Designing a nanobody against holo-[acyl-carrier-protein] synthase

A lysine projects from a short helix on holo-[acyl-carrier-protein] synthase from Silvanigrellaceae, placing a positive charge beside a hydrophobic patch. This is the site covered by the nanobody discussed here. All structures are computed, and each change in binding reflects how a structure prediction model scores that variant's interface, not a measurement.

Target sequence: MAKKIRIGIDLVNIPRFEKSLTVGNFINKIFHSEEIAYCESKRKNGNASFAARFAAKEAFSKALGTGLYSQGVGPKDIWIINAVNGRPVLHLSDKMKEILKEQNIKDYDVSLSHHEDYAIANVVLYS

Starting nanobody: QVQLQESGGGLVQPGGSLRLSCAASGFTSSDYDMSWVRQAPGEGREWVSYIMPPFDRTYYADSVKGRFTIARDNVKNTLYLLMDSLKSDDTAVYYCAREDPESDEVFVLEAIDVWGQGTQVTVSS

Folding the sequences together gives this model.
């Protein structure tokens, strides 16, 4: 049986992104409470961690194509928590899991990195 | 004092294009998340598009993705919706909306605190 792979990537300029962190209720609109707790615990690299997670949500959207950012489905339905070994892991709401099932997506993965002024995320979806 | 006024609606053939405008007054629209919402005859209101400061990240409902473009002109304090490849299903009253800056939600009608009066778009069958 042939596997289908969808890939999404997003690059975020951290200094420009940091301006968004102070505007309105951006943090609470975009990030799951667990992501906020994690990124705020990392005082030195917290903004880079926020930027990488923002990039991951955008990369996920690009890989998925449709089904994200409809009524009641938004950025908080996808969140990234680090495993004990430090590896980032994608978590999905029940609603997002249903969308993946409808698109016959069986597995997914994420990678995050940042260097100097940029954060990057790559998302892979397997069907 | 805070007002949103839409214009640019009208009658258009399937496959056609329209540009809707929304003039904001009483506030600086570039300080707010803004959206377009539509209501088809006999139906509830449906979120269509969203724009987020400060770098104008844009988001679209699946039903319009690839066909509609939201934009704003901060000098004119005006929000736009460019609609291409119009279909009969796009027939609706289109509302410009300001998102509540204290809301934690996006892409839902409950997060809107200021509504425009609406402009009619009719795509002939």
């Amino acid at each position: 049986m042939a596997k289908k792979i969808r890939i999404g990537i997003d690059l975020v300029n951290i200094p420009r992104f940091e301006k968004s962190l102070t505007v309105g209720n951006f943090i609470n609109k975009i990030f799951h409470s667990e992501e906020i707790a994690y990124c705020e615990s990392k005082r030195k690299n917290g903004n880079a961690s926020f930027a990488a997670r923002f990039a991951a949500k955008e990369a996920f959207s690009k890989a998925l194509g449709t089904g994200l950012y409809s009524q009641g489905v938004g950025p908080k339905d996808i969140w990234i928590i680090n495993a004990v070994n430090g590896r980032p892991v994608l978590h999905l709401s029940d609603k997002m899991k249903e969308i993946l099932k409808e698109q016959n997506i069986k597995d997914y993965d994420v990678s995050l990195s940042h260097h100097e002024d940029y954060a990057i995320a790559n998302v892979v979806l397997y069907s | 004092q805070v007002q949103l006024q839409e214009s640019g609606g009208g009658l258009v053939q399937p496959g056609g294009s329209l540009r809707l405008s929304c003039a904001a007054s009483g506030f600086t629209s570039s300080d707010y998340d803004m959206s377009w919402v539509r209501q088809a005859p006999g139906e509830g209101r449906e979120w269509v598009s969203y724009i987020m400061p400060p770098f104008d990240r844009t988001y679209y409902a699946d039903s319009v993705k690839g066909r509609f473009t939201i934009a704003r002109d901060n000098v004119k304090n005006t929000l736009y919706l460019l609609m291409d490849s119009l279909k009969s299903d796009d027939t609706a009253v289109y509302y410009c909306a300001r998102e509540d800056p204290e809301s934690d939600e996006v892409f839902v009608l409950e997060a809107i605190d200021v509504w425009g009066q609406g402009t009619q778009v009719t795509v002939s069958s």

Numbering runs sequentially along each chain and follows no antibody scheme. At the start, that lysine, Lys29, forms a salt bridge with Asp33 in the binder's CDR1. CDR2 lies across target Phe26, Ile30 and Phe54, while CDR3 reaches Asn25, Lys29 and Tyr69. Each variant is made from the parent sequence, meaning the best design so far, and replaces it only by coming out ahead.

The first variant combines Tyr50→His in CDR2 with Glu105→Asp and Val106→Trp in CDR3, and predicted affinity falls sharply. In the parent sequence, Val106 rests against target Lys29, which the other two residues only graze. The variant cannot be placed reliably on the target. Tryptophan may be too bulky for the valine's space, but the blame cannot be assigned to one mutation.

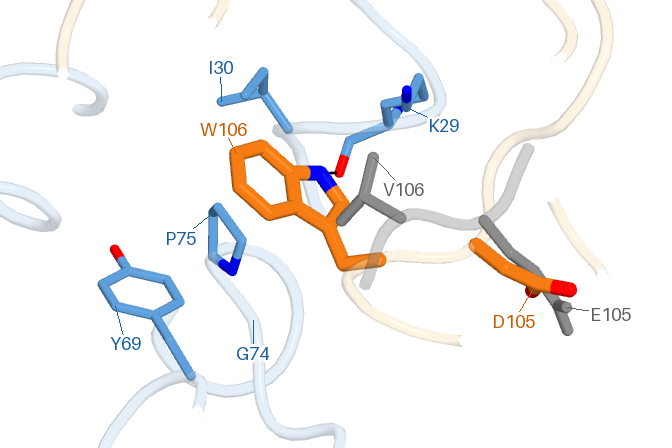
Val106→Trp and Glu105→Asp near target Lys29, Tyr69 and Pro75, with old side chains in gray, new ones in orange and target residues in blue. Only one of the repeated predictions is pictured each time, with dashes for its possible hydrogen bonds; the text follows the consensus of the predictions, so the two can differ.

Asp33→Pro, in CDR1, is strongly disfavored by the calculation. Proline has no charge to continue the salt bridge with target Lys29, and no convincing binding mode remains. Leaving the lysine without a partner is a likely cause, although proline could also distort the backbone.

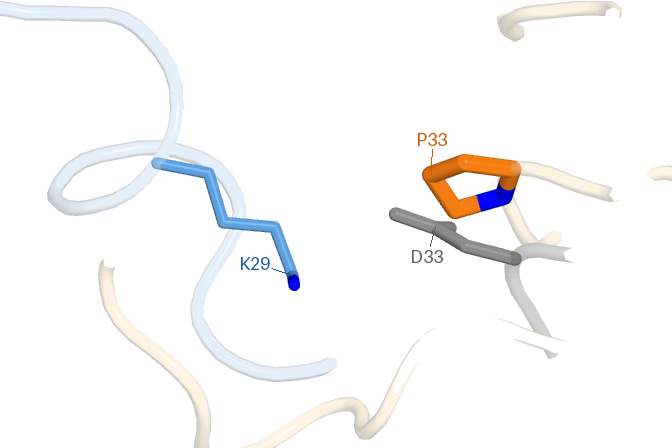
Asp33→Pro beside target Lys29.

In CDR3, Phe107→Gly comes out far behind in the prediction. The phenylalanine lies against target Tyr69 and Gly74 and makes a main-chain hydrogen bond with Gly72. Glycine removes the ring and makes the loop more flexible, and the model no longer settles on a complex.

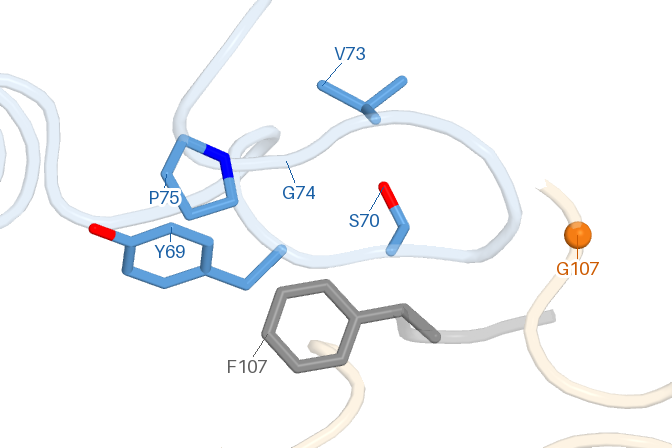
Phe107→Gly, overlaid on the parent pose, with target Tyr69, Gly74 and Pro75.

Phe107→Ser is also much inferior by the score, again without a dependable pose. Serine is less flexible than glycine, yet it still cannot cover target Tyr69 as a ring does. Together, the two variants suggest that the lost hydrophobic packing is the main problem.

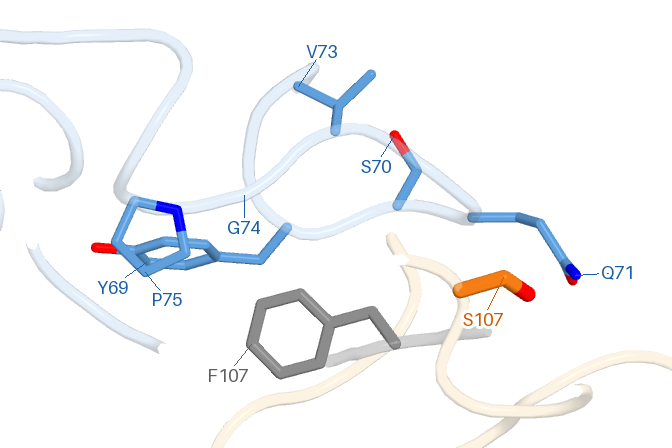
Phe107→Ser, overlaid on the parent pose, near target Tyr69, Ser70 and Pro75.

With Arg57→Ser in CDR2, predicted affinity falls. The long arginine side chain lies against target Phe54, and serine is probably too short to do the same. The variant's placement is uncertain, so its new contacts cannot be read.

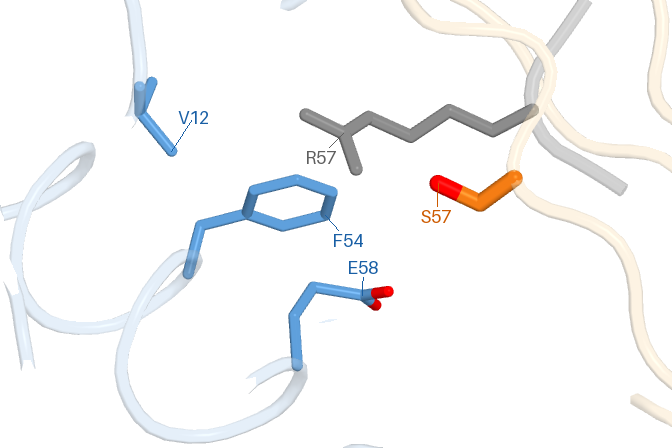
Arg57→Ser with target Val12, Phe54 and Glu58.

Pro54→Val, also in CDR2, comes out ahead in the prediction and is carried forward. Either residue sits against target Ser20, so the visible differences lie elsewhere. Binder Phe55 leaves target Lys19 and gains Phe17 and Phe54, while binder Arg57 forms a salt bridge with target Asp10. Removing the proline's constraint may let the loop settle into the hydrophobic patch. That apparently outweighs the loss of binder Trp47's contact with Tyr69 and binder Phe107's hydrogen bond to Gly72.

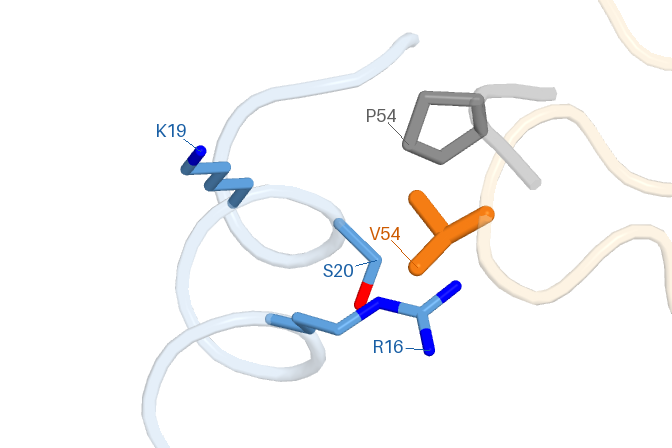
Pro54→Val beside target Arg16, Lys19 and Ser20.

On this new parent sequence, Asp33→Asn makes predicted affinity fall steeply. Asparagine has nearly the shape of aspartate but is neutral, so it cannot form the salt bridge with target Lys29, and no reliable complex emerges. This points to charge more directly than the proline variant does.

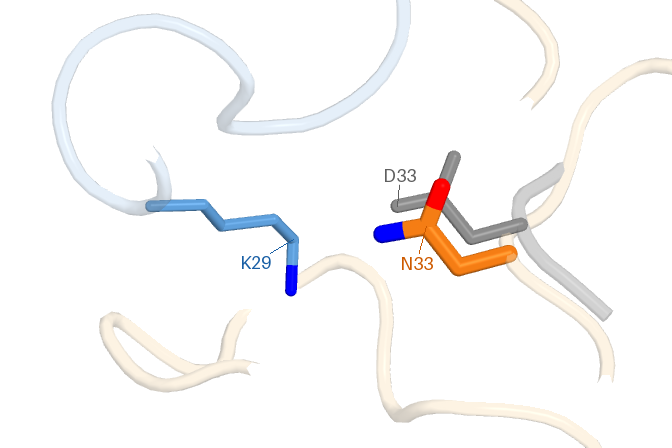
Asp33→Asn beside target Lys29.

The calculation disfavors Tyr59→Phe in CDR2. The tyrosine hydrogen-bonds to target Glu58 and lies against both Glu58 and Tyr69, whereas phenylalanine keeps only Tyr69. Binder Arg57 also loses its hold on target Asp10 and Phe54, and binder Lys65 loses a hydrogen bond to Gly65. The hydroxyl seems to help position this stretch of the binder.

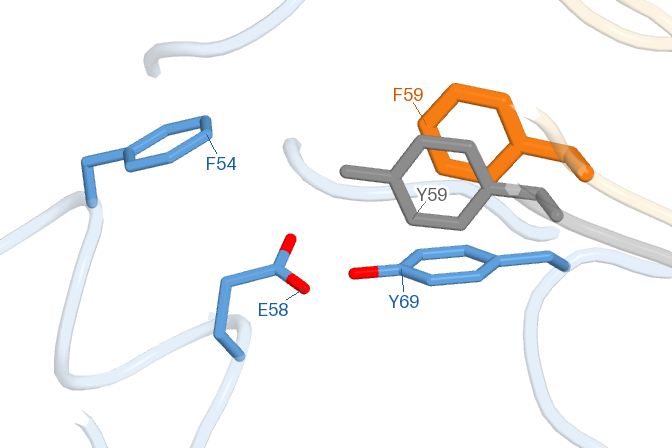
Tyr59→Phe among target Phe54, Glu58 and Tyr69.

Ser30→Asp and Asp33→Asn in CDR1, together with Phe55→Val in CDR2, are favored by the calculation, and all three enter the parent sequence. Position 30 has no lasting target contact before or after. Val55 keeps target Phe17 and Phe54, gives up Val12 and Arg16, and gains Phe26. Asn33 only brushes target Lys29, but binder Glu99 in CDR3 now supplies the salt bridge, and the backbone of binder Ser103 also hydrogen-bonds to the lysine. This handover may explain why Asp33→Asn is tolerated here after faring so poorly alone: Lys29 seems to need an acidic partner, which can come from either loop. No single mutation can be credited with the gain.

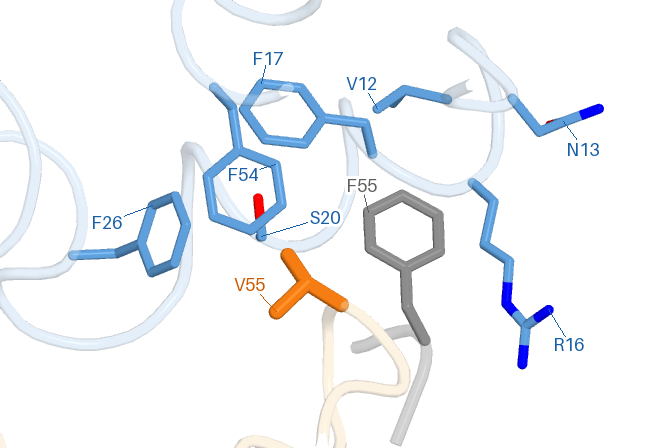
Phe55→Val with target Val12, Arg16, Phe17, Phe26 and Phe54.

Predicted affinity rises with Glu99→Asp, and the mutation is kept. The salt bridge to target Lys29 persists on a side chain one methylene shorter. Binder Asp31 now meets target Val23 and makes a main-chain hydrogen bond with Gly24, and binder Met52 regains Phe26. In exchange, binder Val55 leaves target Phe26 and Phe54, and binder Pro101 loses a main-chain bond to Asn25. The shorter acid plausibly draws CDR1 closer to the target's loop.

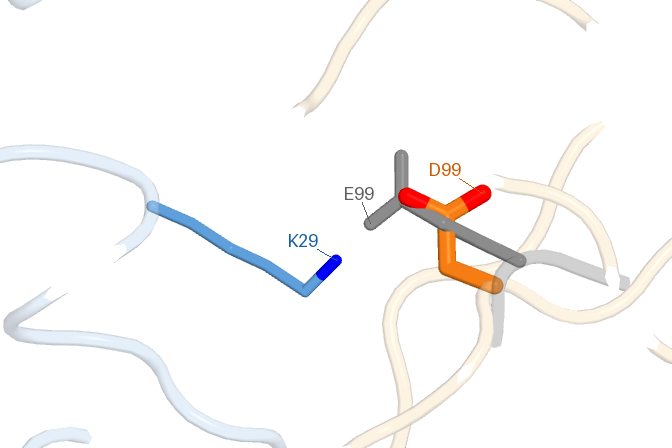
Glu99→Asp beside target Lys29.

Asp56→Gly in CDR2 leaves predicted affinity about level, so the aspartate stays. Its salt bridge with target Arg16 gives way to a glancing contact, and binder Val55 loses Phe17. That ion pair appears to contribute little overall, or glycine's flexibility may compensate for it.

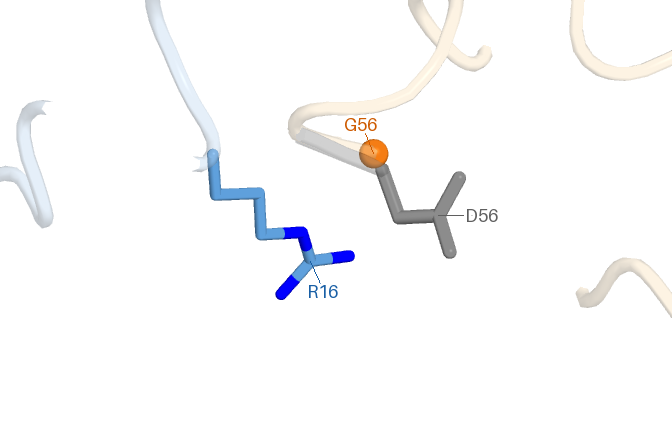
Asp56→Gly beside target Arg16.

Next door, Arg57→Asp is far inferior by the score. In the current parent sequence, the arginine forms salt bridges with target Asp10 and Glu58, hydrogen-bonds to the Leu11 backbone and lies against Phe54. Aspartate retains only the Phe54 contact and puts a negative charge near Glu58. Trading attraction for repulsion probably explains the size of the drop.

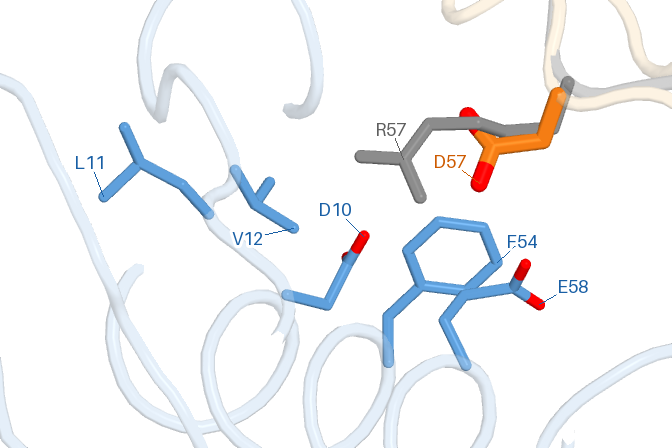
Arg57→Asp with target Asp10, Leu11, Phe54 and Glu58.

A variant with Pro53→Leu in CDR2 plus Pro101→Gln and Asp104→Glu in CDR3 comes out behind in the prediction. Leu53 touches target Ser20, Val23 and Phe26 but lacks the proline's backbone hydrogen bond to Ser20. Gln101 makes firmer contact with Gly24, and Glu104 trades a hydrogen bond to Asn25 for contact with Asn28. Binder Asp99 also loses its salt bridge to Lys29, and Asp31 its bond to Gly24. The larger side chains may disturb these polar contacts, though their separate effects are unknown.

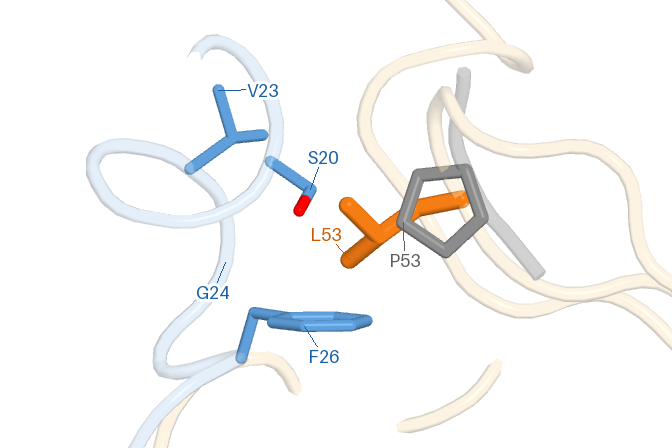
Pro53→Leu near target Ser20, Val23, Gly24 and Phe26.

Glu105→Asp on its own is roughly tied with the parent sequence in the prediction and is not adopted. Both residues hydrogen-bond to target Lys29 through the binder's backbone, which would explain why side-chain length hardly matters. It also hints that the other mutations caused the first variant's drop, although the background has since changed.

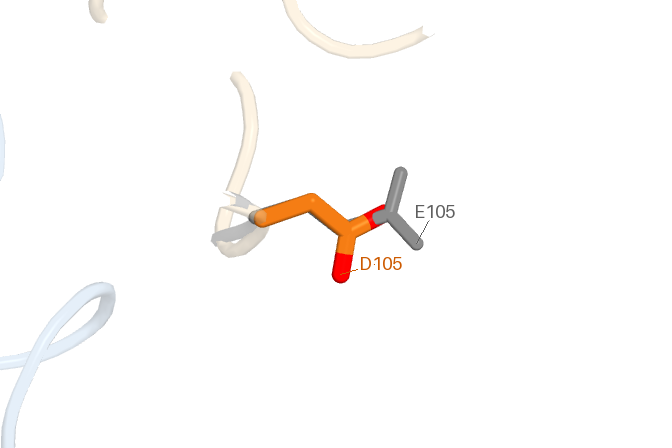
Glu105→Asp, with no target residue near enough to be drawn.

Back in CDR1, Asn33→Ser is disfavored by the calculation. Asparagine makes only light contact with target Gly24 and Lys29, and serine has no persistent contact. Binder Asp31 also lets go of target Val23 and Gly24, so Asn33 may support the neighboring part of its loop. New contacts from binder Lys65 and Phe107 evidently do not make up the difference.

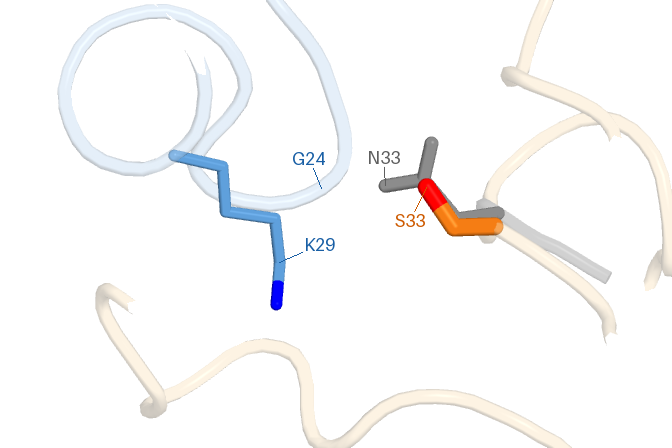
Asn33→Ser near target Gly24 and Lys29.

Predicted affinity falls with Tyr59→Trp. Tryptophan preserves the hydrogen bond to target Glu58 and the contacts with Glu58 and Tyr69, and it adds Phe54, so the local contacts do not explain the result. Elsewhere, binder Asp31 loses Val23 and framework Trp47 loses Ser70, perhaps because the larger ring shifts how the nanobody sits.

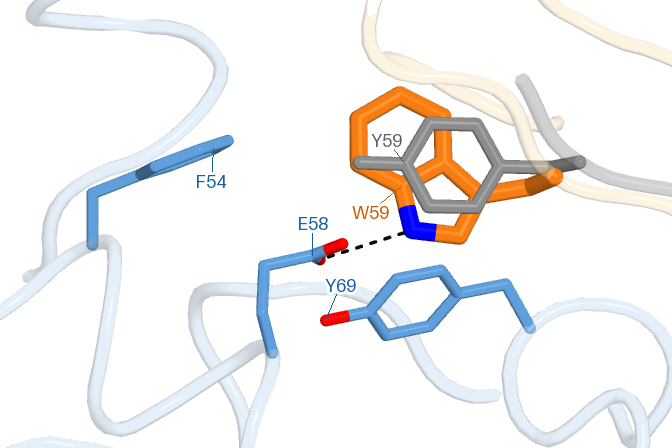
Tyr59→Trp among target Phe54, Glu58 and Tyr69.

Ser103→Glu in CDR3 comes out far behind in the prediction. The serine's backbone hydrogen-bonds to target Asn25 and Lys29, while glutamate keeps only the bond to Lys29. Binder Asp104 loses its backbone bond to Lys76, and Met52 parts from Phe26. A small residue probably suits this loop's shape, and another acid near the lysine brings no new salt bridge.

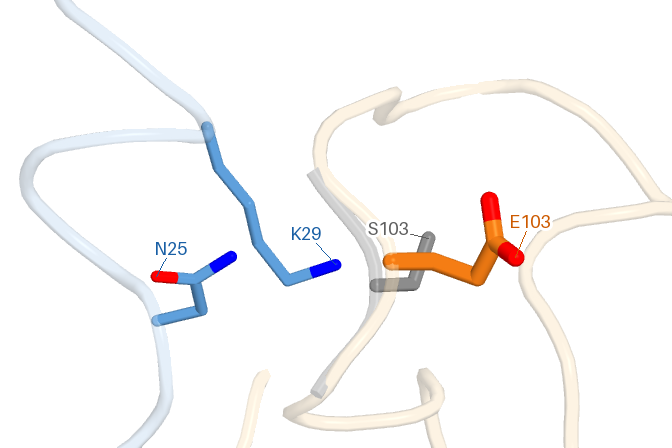
Ser103→Glu with target Asn25 and Lys29.

The calculation heavily disfavors Asp99→Tyr. The salt bridge to target Lys29 disappears, and tyrosine finds no stable contact in its place. The contacts that arrive with Asp99, from binder Asp31 to Val23 and Gly24 and from Met52 to Phe26, vanish too. With position 33 already neutral, the lysine is presumably left unpaired, and the ring's bulk may add to the cost.

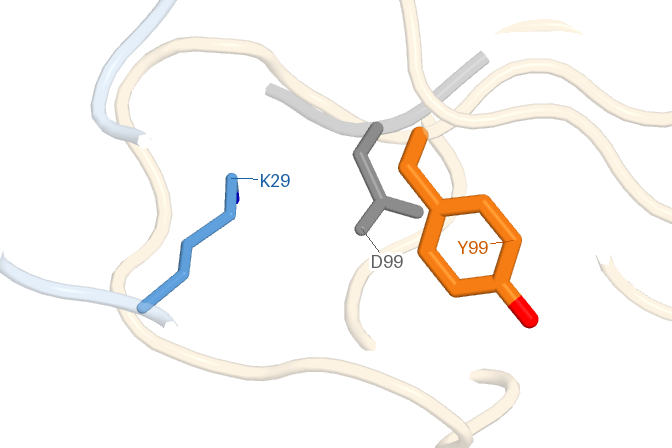
Asp99→Tyr beside target Lys29.

The best design overall carries Ser30→Asp, Asp33→Asn, Pro54→Val, Phe55→Val and Glu99→Asp. It is far superior to the starting nanobody by the score, and its interface is predicted with confidence.

Final nanobody: QVQLQESGGGLVQPGGSLRLSCAASGFTSDDYNMSWVRQAPGEGREWVSYIMPVVDRTYYADSVKGRFTIARDNVKNTLYLLMDSLKSDDTAVYYCARDDPESDEVFVLEAIDVWGQGTQVTVSS

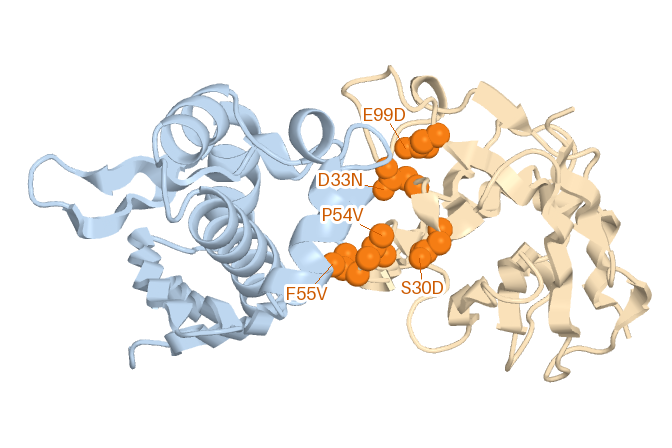
The final complex, with the target in pale blue, the binder in pale orange and side chains that differ from the start as orange spheres.

Against this target, the predictions favor an acidic partner for Lys29, best supplied here by binder Asp99 and surrounded by backbone hydrogen bonds from CDR3 residues 100, 103 and 105. They also favor arginine at binder position 57, facing target Asp10 and Glu58, and tyrosine at 59, which outperforms both phenylalanine and tryptophan. The hydrophobic patch is well served by binder Met52, Pro53 and Val55, with valine preferred to proline at 54. Target Tyr69 appears to need a large hydrophobic neighbor such as binder Phe107.

The predictions argue against leaving target Lys29 unpaired, putting an acid or a short side chain at binder position 57, stripping the ring from 107, or replacing Ser103 with glutamate. Asparagine at 33 is tolerated only where another acid takes over the lysine, and there it is preferred to serine. Binder positions 56 and 105 look more forgiving, at least for the substitutions tried.